The target was the bacterial 3-oxoacyl-[acyl-carrier-protein] reductase FabG.

Target sequence: MVLDVNLKGVFNLTRHVGPYMQAQGSGSVINISSVVGVFGNIGQANYAATKAGLIGLTKTWAKEFSMKGGNVRVNAIAPGYTMTDILKTVPQEMLDKFAAMTMLGRLGQPHEIASAALFLASDESGYITGQVLQVDGGMRL

Starting binder: GKKSLNIFINQEVIRKDENGEEIITETLLAIHIDKENGEVKTKATLIERTPPDPDADEILELIVEKLEEYGKRVFN

Predicted complex (target, then binder):
């Protein structure tokens, strides 16, 4: 399904998603942020600003899309370092340093981020909106 | 009961173009799951992506797979 797009620009399209989903009865909006948007990180000012902006939008849209009895939830996932194909090319010494920054002592796996997204998409999280779920193994940036 | 699930996934990426200038892109993915004619259908529509982010694609593909499996479980 493609949303009927009469507007240009990323934020204009996204702000209309809630009303569209409300007309269909319910919905779940999931913004993929980052622990860099939560904590910041040296050398990543633009990335941090973008990901932090998604957190602010998550909270704003959660309020707006629940107005007038709306049943559209809006949440963010903030992944930590996740063992993707690209990160697998990084030297093991650096991967070990990333793992040491977490309470769980390891990098996350893509399926662990996907599992968090499934939870936020499903009715099992029906009372959760406006939240940022850090899926980062307890990362200390 | 439950008639459909509507999910919208939003990811913003800052990238540099071929001239080294920063551009902001957003990957917008709409996922709709319902039951039509006794069959559970999952439709994932990529609304915008410019340019691709391979890490995001890997995770987004897994999300679609999990939602498809979930829909078959809860609508049957």
């Amino acid at each position: 399904m493609v949303l009927d797009v009469n507007l240009k620009g990323v934020f204009n399209l996204t702000r209309h998603v809630g009303p569209y989903m409300q007309a269909q009865g319910s919905g779940s909006v999931i913004n993929i942020s980052s622990v860099v948007g939560v904590f910041g990180n040296i050398g990543q000012a633009n990335y941090a600003a973008t990901k932090a902006g998604l957190i602010g939008l998550t909270k704003t849209w959660a309020k707006e899309f629940s107005m007038k009895g709306g049943n559209v939830r809006v949440n963010a996932i903030a992944p930590g370092y996740t063992m993707t194909d690209i990160l697998k090319t990084v030297p093991q010494e650096m991967l070990d340093k990333f793992a040491a920054m977490t309470m769980l002592g390891r990098l996350g796996q893509p399926h662990e981020i996907a599992s968090a997204a499934l939870f936020l998409a499903s009715d099992e999280s029906g009372y959760i909106t406006g939240q940022v779920l850090q899926v980062d193994g307890g990362m200390r940036l | 009961g439950k008639k459909s699930l509507n999910i919208f996934i939003n990811q913003e990426v800052i990238r540099k173009d071929e001239n080294g200038e920063e551009i902001i892109t957003e990957t917008l993915l709409a996922i709709h799951i319902d039951k039509e004619n006794g069959e559970v259908k999952t439709k994932a529509t990529l609304i915008e992506r410019t340019p691709p982010d391979p890490d995001a694609d890997e995770i987004l593909e897994l999300i679609v797979e999990k939602l498809e499996e979930y829909g078959k479980r809860v609508f049957n």

All structures were computed, and each change in binding reflects how a structure prediction model scored that mutant's interface, not a measurement.

## Mutant 1: positions 10 and 47

N to K at position 10, with I to L at position 47, left the score about level with the starting design. In the binder's first strand, K10 gave up a hydrogen bond to target N31 but kept the backbone pairing with target I30 and I32, suggesting that the side-chain bond was dispensable. Binder residue 47 lost only a marginal contact. Neither substitution was kept.

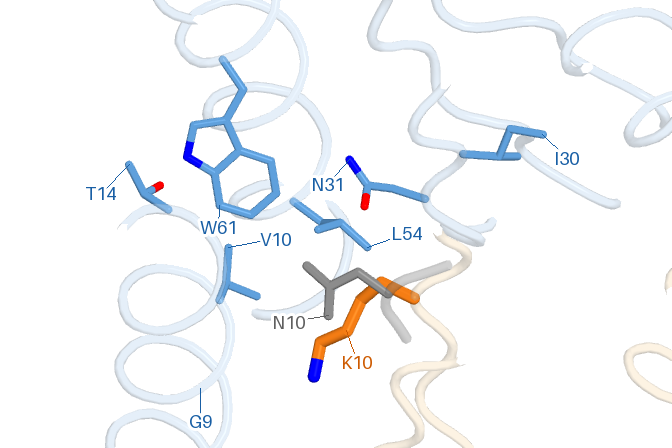
N to K at position 10 near target I30 and N31, with the old side chain gray, the new one orange and target residues blue. Each close-up shows one of several predicted models, with close polar atoms joined by dashes; only those that persist from model to model count as bonds in the text.

## Mutant 2: positions 22 and 43

E to Q at position 22 and K to F at position 43 were together expected to reduce affinity. Binder E22, in the second strand, had hydrogen-bonded to target N46, whereas Q22 held no stable contact. Binder residue 43 had none before or after. The salt bridge from binder K2 to target D123 also disappeared.

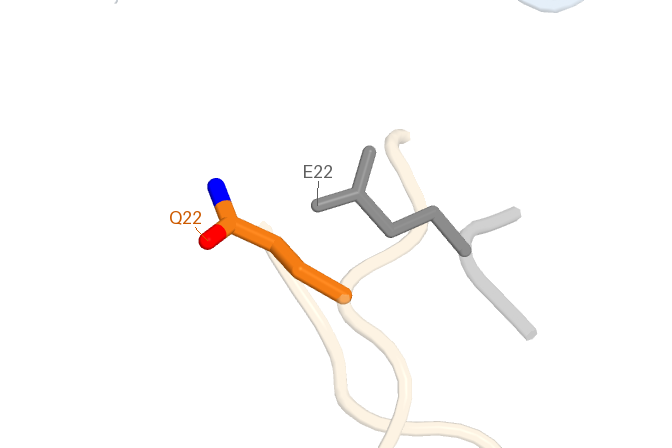
E to Q at position 22, with the old binder laid onto the new pose and no target residue close enough to draw.

## Mutant 3: position 22

E to Y at position 22 was inferior by the score. The bond to target N46 was again lost, and the binder shifted. Since both neutral replacements lost this contact, the carboxylate may have helped hold the starting pose.

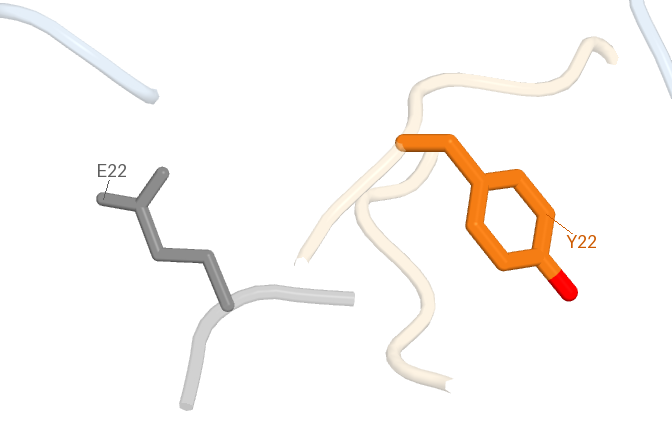
E to Y at position 22, with the old binder laid onto the new pose and no target residue within drawing range.

## Mutant 4: position 63

I to W at position 63 was expected to reduce affinity sharply. From the binder's helix, I63 had rested against A114 and A117 of a target helix. With tryptophan, the binder could not be placed reliably, probably because the large ring did not fit between the helices.

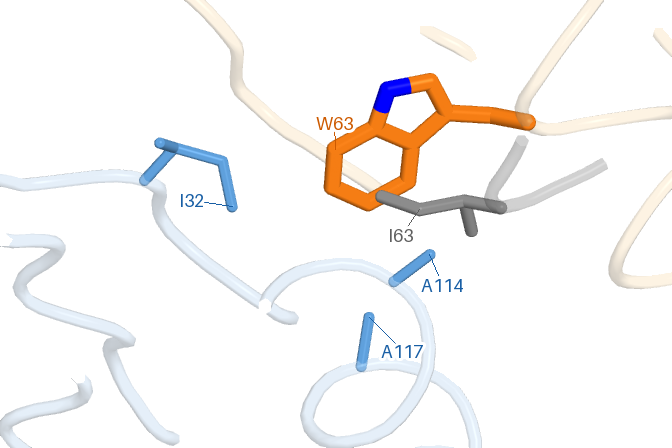
I to W at position 63 beside target I32, A114 and A117.

## Mutant 5: position 7

I to K at position 7 was far inferior by the score. Binder I7, in the first strand, had made a nonpolar contact with target A121, and the mutant gave no trustworthy complex. Placing a charge against that surface was likely costly.

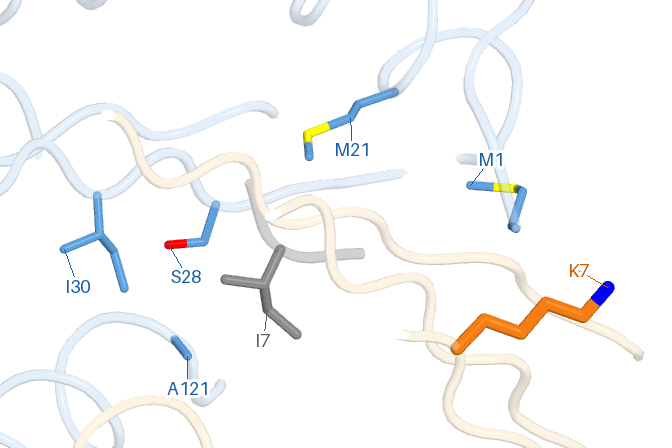
I to K at position 7, laid onto the earlier pose near target M21, I30 and A121.

## Mutant 6: position 70

Y to F at position 70, in the binder's helix, was expected to reduce affinity. Both rings lay against target L118 and S122, so the contacts did not explain the loss. The hydroxyl may have mattered, since binder Y70 hydrogen-bonded to the backbone of target D123 in mutant 3.

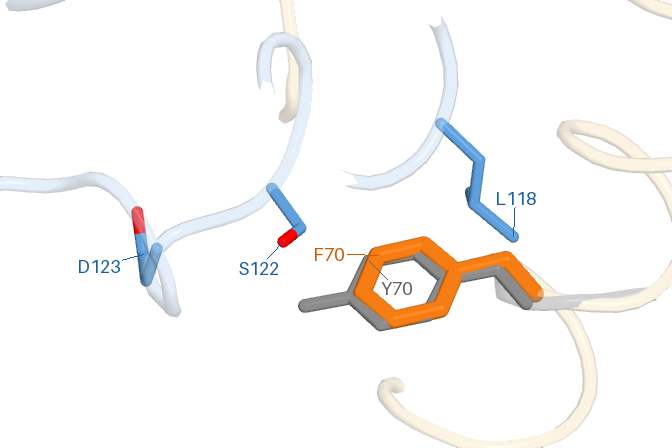
Y to F at position 70 beside target L118, S122 and D123.

## Mutant 7: positions 10 and 63

N to D at position 10, combined with I to L at position 63, was markedly inferior by the score. Binder D10 kept the backbone pairing but traded target N31 for L13, putting a carboxylate against a nonpolar side chain. Binder L63 touched target A117 and L118 instead of A114 and A117. Either change could have been responsible.

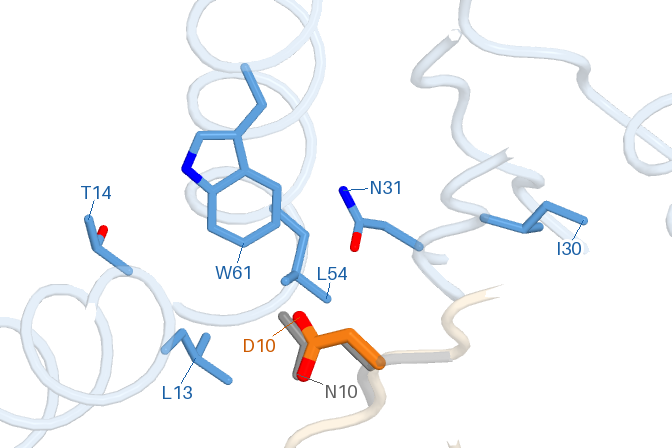
N to D at position 10 near target L13, I30 and N31.

## Mutant 8: position 11

Q to Y at position 11 was expected to enhance affinity, and this mutant became the working design. Both binder residues contacted target I32, but an aromatic ring plausibly covered that nonpolar side chain better than an amide. Nearby, binder F8 exchanged target T14 for M21.

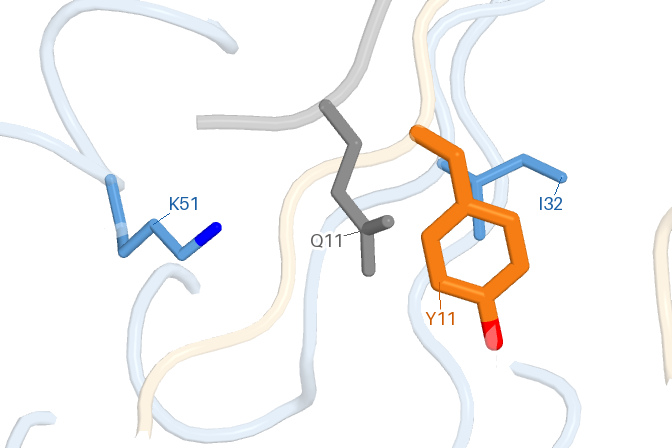
Q to Y at position 11 beside target I32 and K51.

## Mutant 9: position 70

Y to V at position 70 was far inferior to the working design by the score. Binder V70 still reached target L118 but not S122, and binder K66 lost its contact with L118. Taken with the milder loss for phenylalanine, this suggested that both ring and hydroxyl contributed.

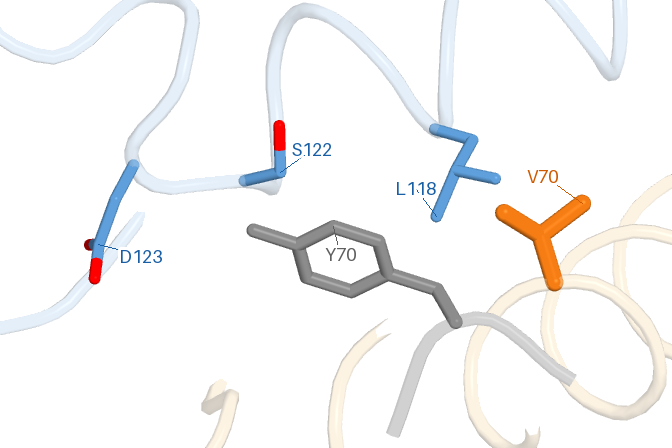
Y to V at position 70 near target L118, S122 and D123.

## Mutant 10: positions 10 and 14

N to L at position 10, with I to E at position 14, proved superior by the score, and both entered the working design. Binder L10 preserved the strand pairing and reached target V10 and L54, nonpolar partners suited to leucine. Further along the strand, binder E14 stayed against target Y47 and added a hydrogen bond to target Q44. The gain could not be assigned to either alone.

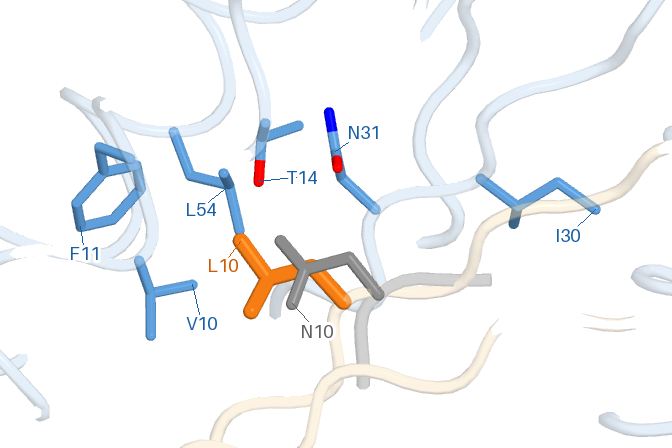
N to L at position 10 near target V10, N31 and L54.

## Mutant 11: positions 10 and 13

L to N at position 10 and V to I at position 13 were jointly expected to reduce affinity. Binder N10 recovered the hydrogen bond to target N31 but lost target L54, while binder residue 13 lost its faint contacts with target Y47 and K51. Binder E14 also released target Q44. The result was consistent with a preference for leucine at position 10, without isolating it.

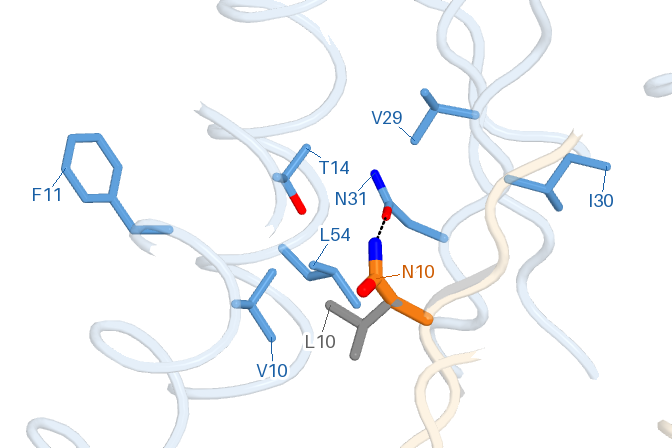
L to N at position 10 near target V10, N31 and L54.

## Mutant 12: positions 9 and 58

I to V at position 9, paired with E to D at position 58, was inferior by the score. Binder V9 still touched target I32. In the binder's helix, D58 kept the hydrogen bond to the backbone of target D85, and remained near that residue's like charge, but no longer reached target T84. Shortening either side chain may have loosened the fit.

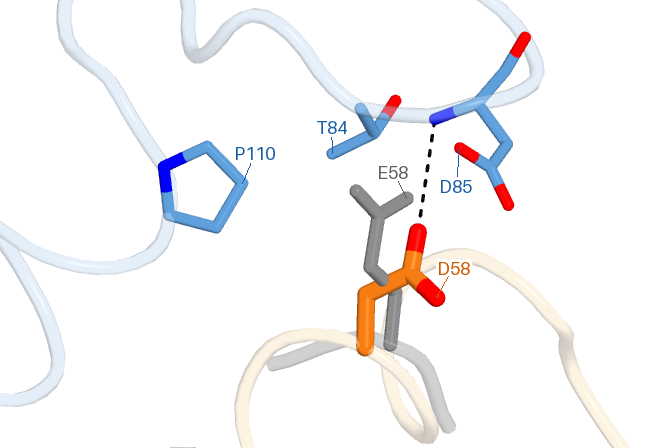
E to D at position 58 beside target T84, D85 and P110.

## Mutant 13: positions 14 and 54

E to W at position 14, with P to L at position 54, was expected to reduce affinity. Binder W14 lay against target N46 and Y47 but made no hydrogen bond to Q44. In the binder's helix, L54 only grazed target I86, on which the proline had rested. Larger nonpolar side chains did not help in this combination.

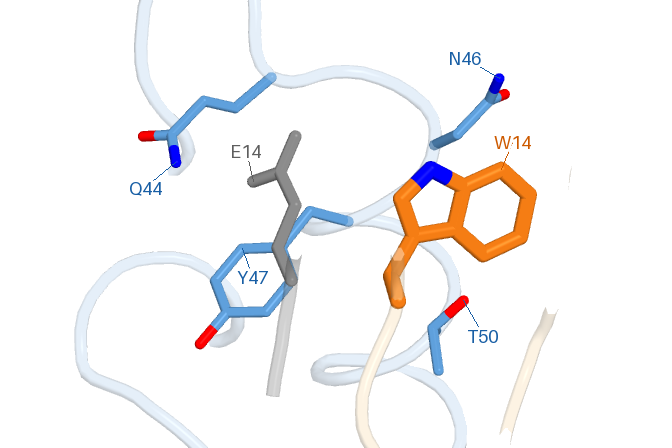
E to W at position 14 near target Q44, N46 and Y47.

## Mutant 14: position 13

V to A at position 13 left expected affinity essentially unchanged and was not adopted. Binder V13 had only brushed target Y47 and K51, and alanine made no lasting contact. The bond from binder E14 to target Q44 vanished too, suggesting that it was not essential.

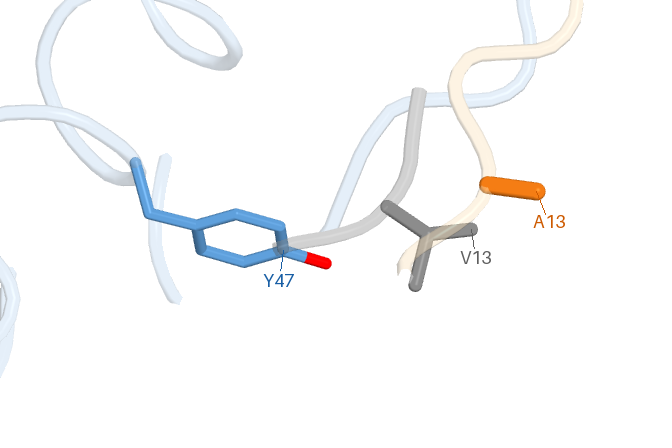
V to A at position 13 near target Y47.

## Mutant 15: position 59

I to G at position 59 was expected to reduce affinity greatly. Binder I59 had nestled against target P110 and I113, and glycine touched neither. Removing the side chain probably left a nonpolar gap, and glycine may also have destabilized the binder's helix.

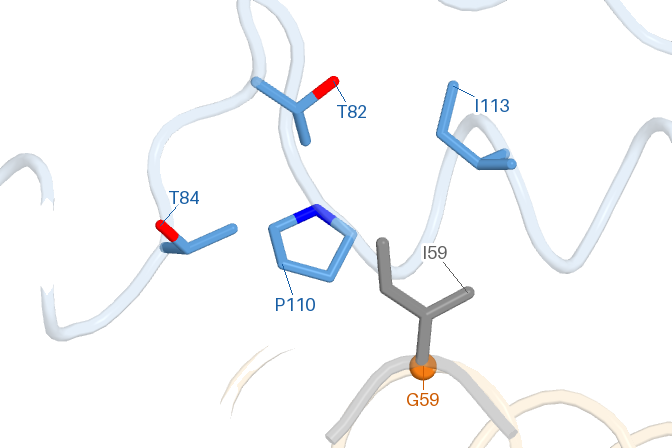
I to G at position 59 near target T84, P110 and I113.

## Mutant 16: position 66

K to R at position 66, in the binder's helix, was inferior by the score. Arginine kept the hydrogen bond to target S115, but its packing moved from target A114 and S115 to L118. With charge conserved, the slimmer lysine apparently fitted better.

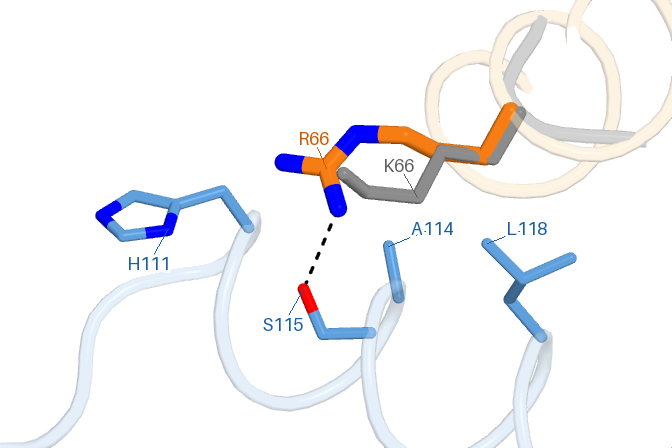
K to R at position 66 beside target A114, S115 and L118.

## Mutant 17: position 26

E to R at position 26, in the binder's second strand, was superior by the score and joined the working design. Both side chains only skimmed target V10, and binder L10 lost its contact with target L54, so the contacts offered no explanation for the gain.

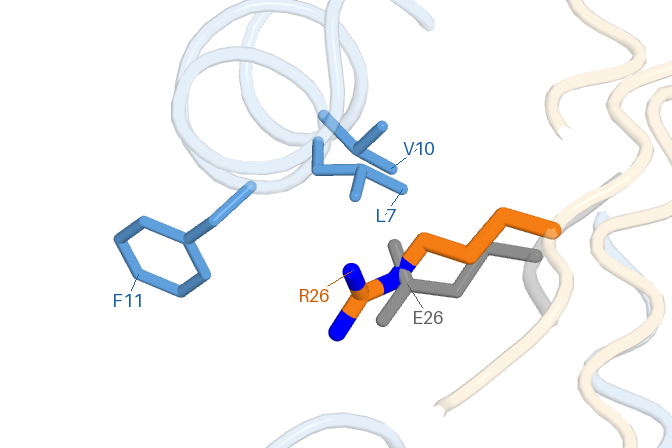
E to R at position 26 near target L7, V10 and F11.

## What the predictions favored

The best design carried N to L at position 10, Q to Y at position 11, I to E at position 14 and E to R at position 26. It was far superior to the start by the score, with a confidently predicted interface.

Final binder: GKKSLNIFILYEVERKDENGEEIITRTLLAIHIDKENGEVKTKATLIERTPPDPDADEILELIVEKLEEYGKRVFN

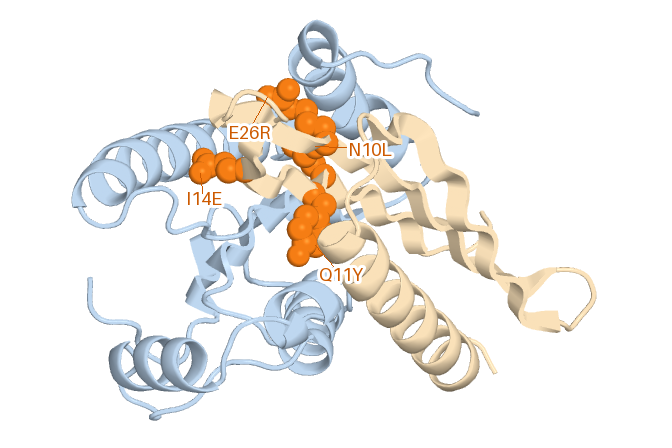
The final complex, with the target pale blue, the binder pale orange and the substituted side chains as orange spheres.

The predictions favored a binder strand whose residues 6, 8, 10 and 12 paired by backbone hydrogen bonds with the target from S28 to S34. Its preferred side chains were largely nonpolar: binder I7 on target A121, F8 on target V17 and M21, I9 and Y11 on target I32, and probably L10 on target V10. Binder position 13 tolerated alanine. Binder R26 was favored for unclear reasons, and E22 was worth retaining although it made no contact in the final model.

The binder's helix supplied the other half of the interface. It favored isoleucine at 59 against target P110 and I113, isoleucine at 63 against target A114 and A117, lysine at 66 bonding to target S115, and tyrosine at 70 covering target L118 and S122 while bonding to the D123 backbone. Binder D55 and E58 added hydrogen bonds to target T84 and D85. The predictions most clearly disfavored a positive charge at binder position 7, a bulky ring at 63, loss of the side chain at 59 and a small residue at 70.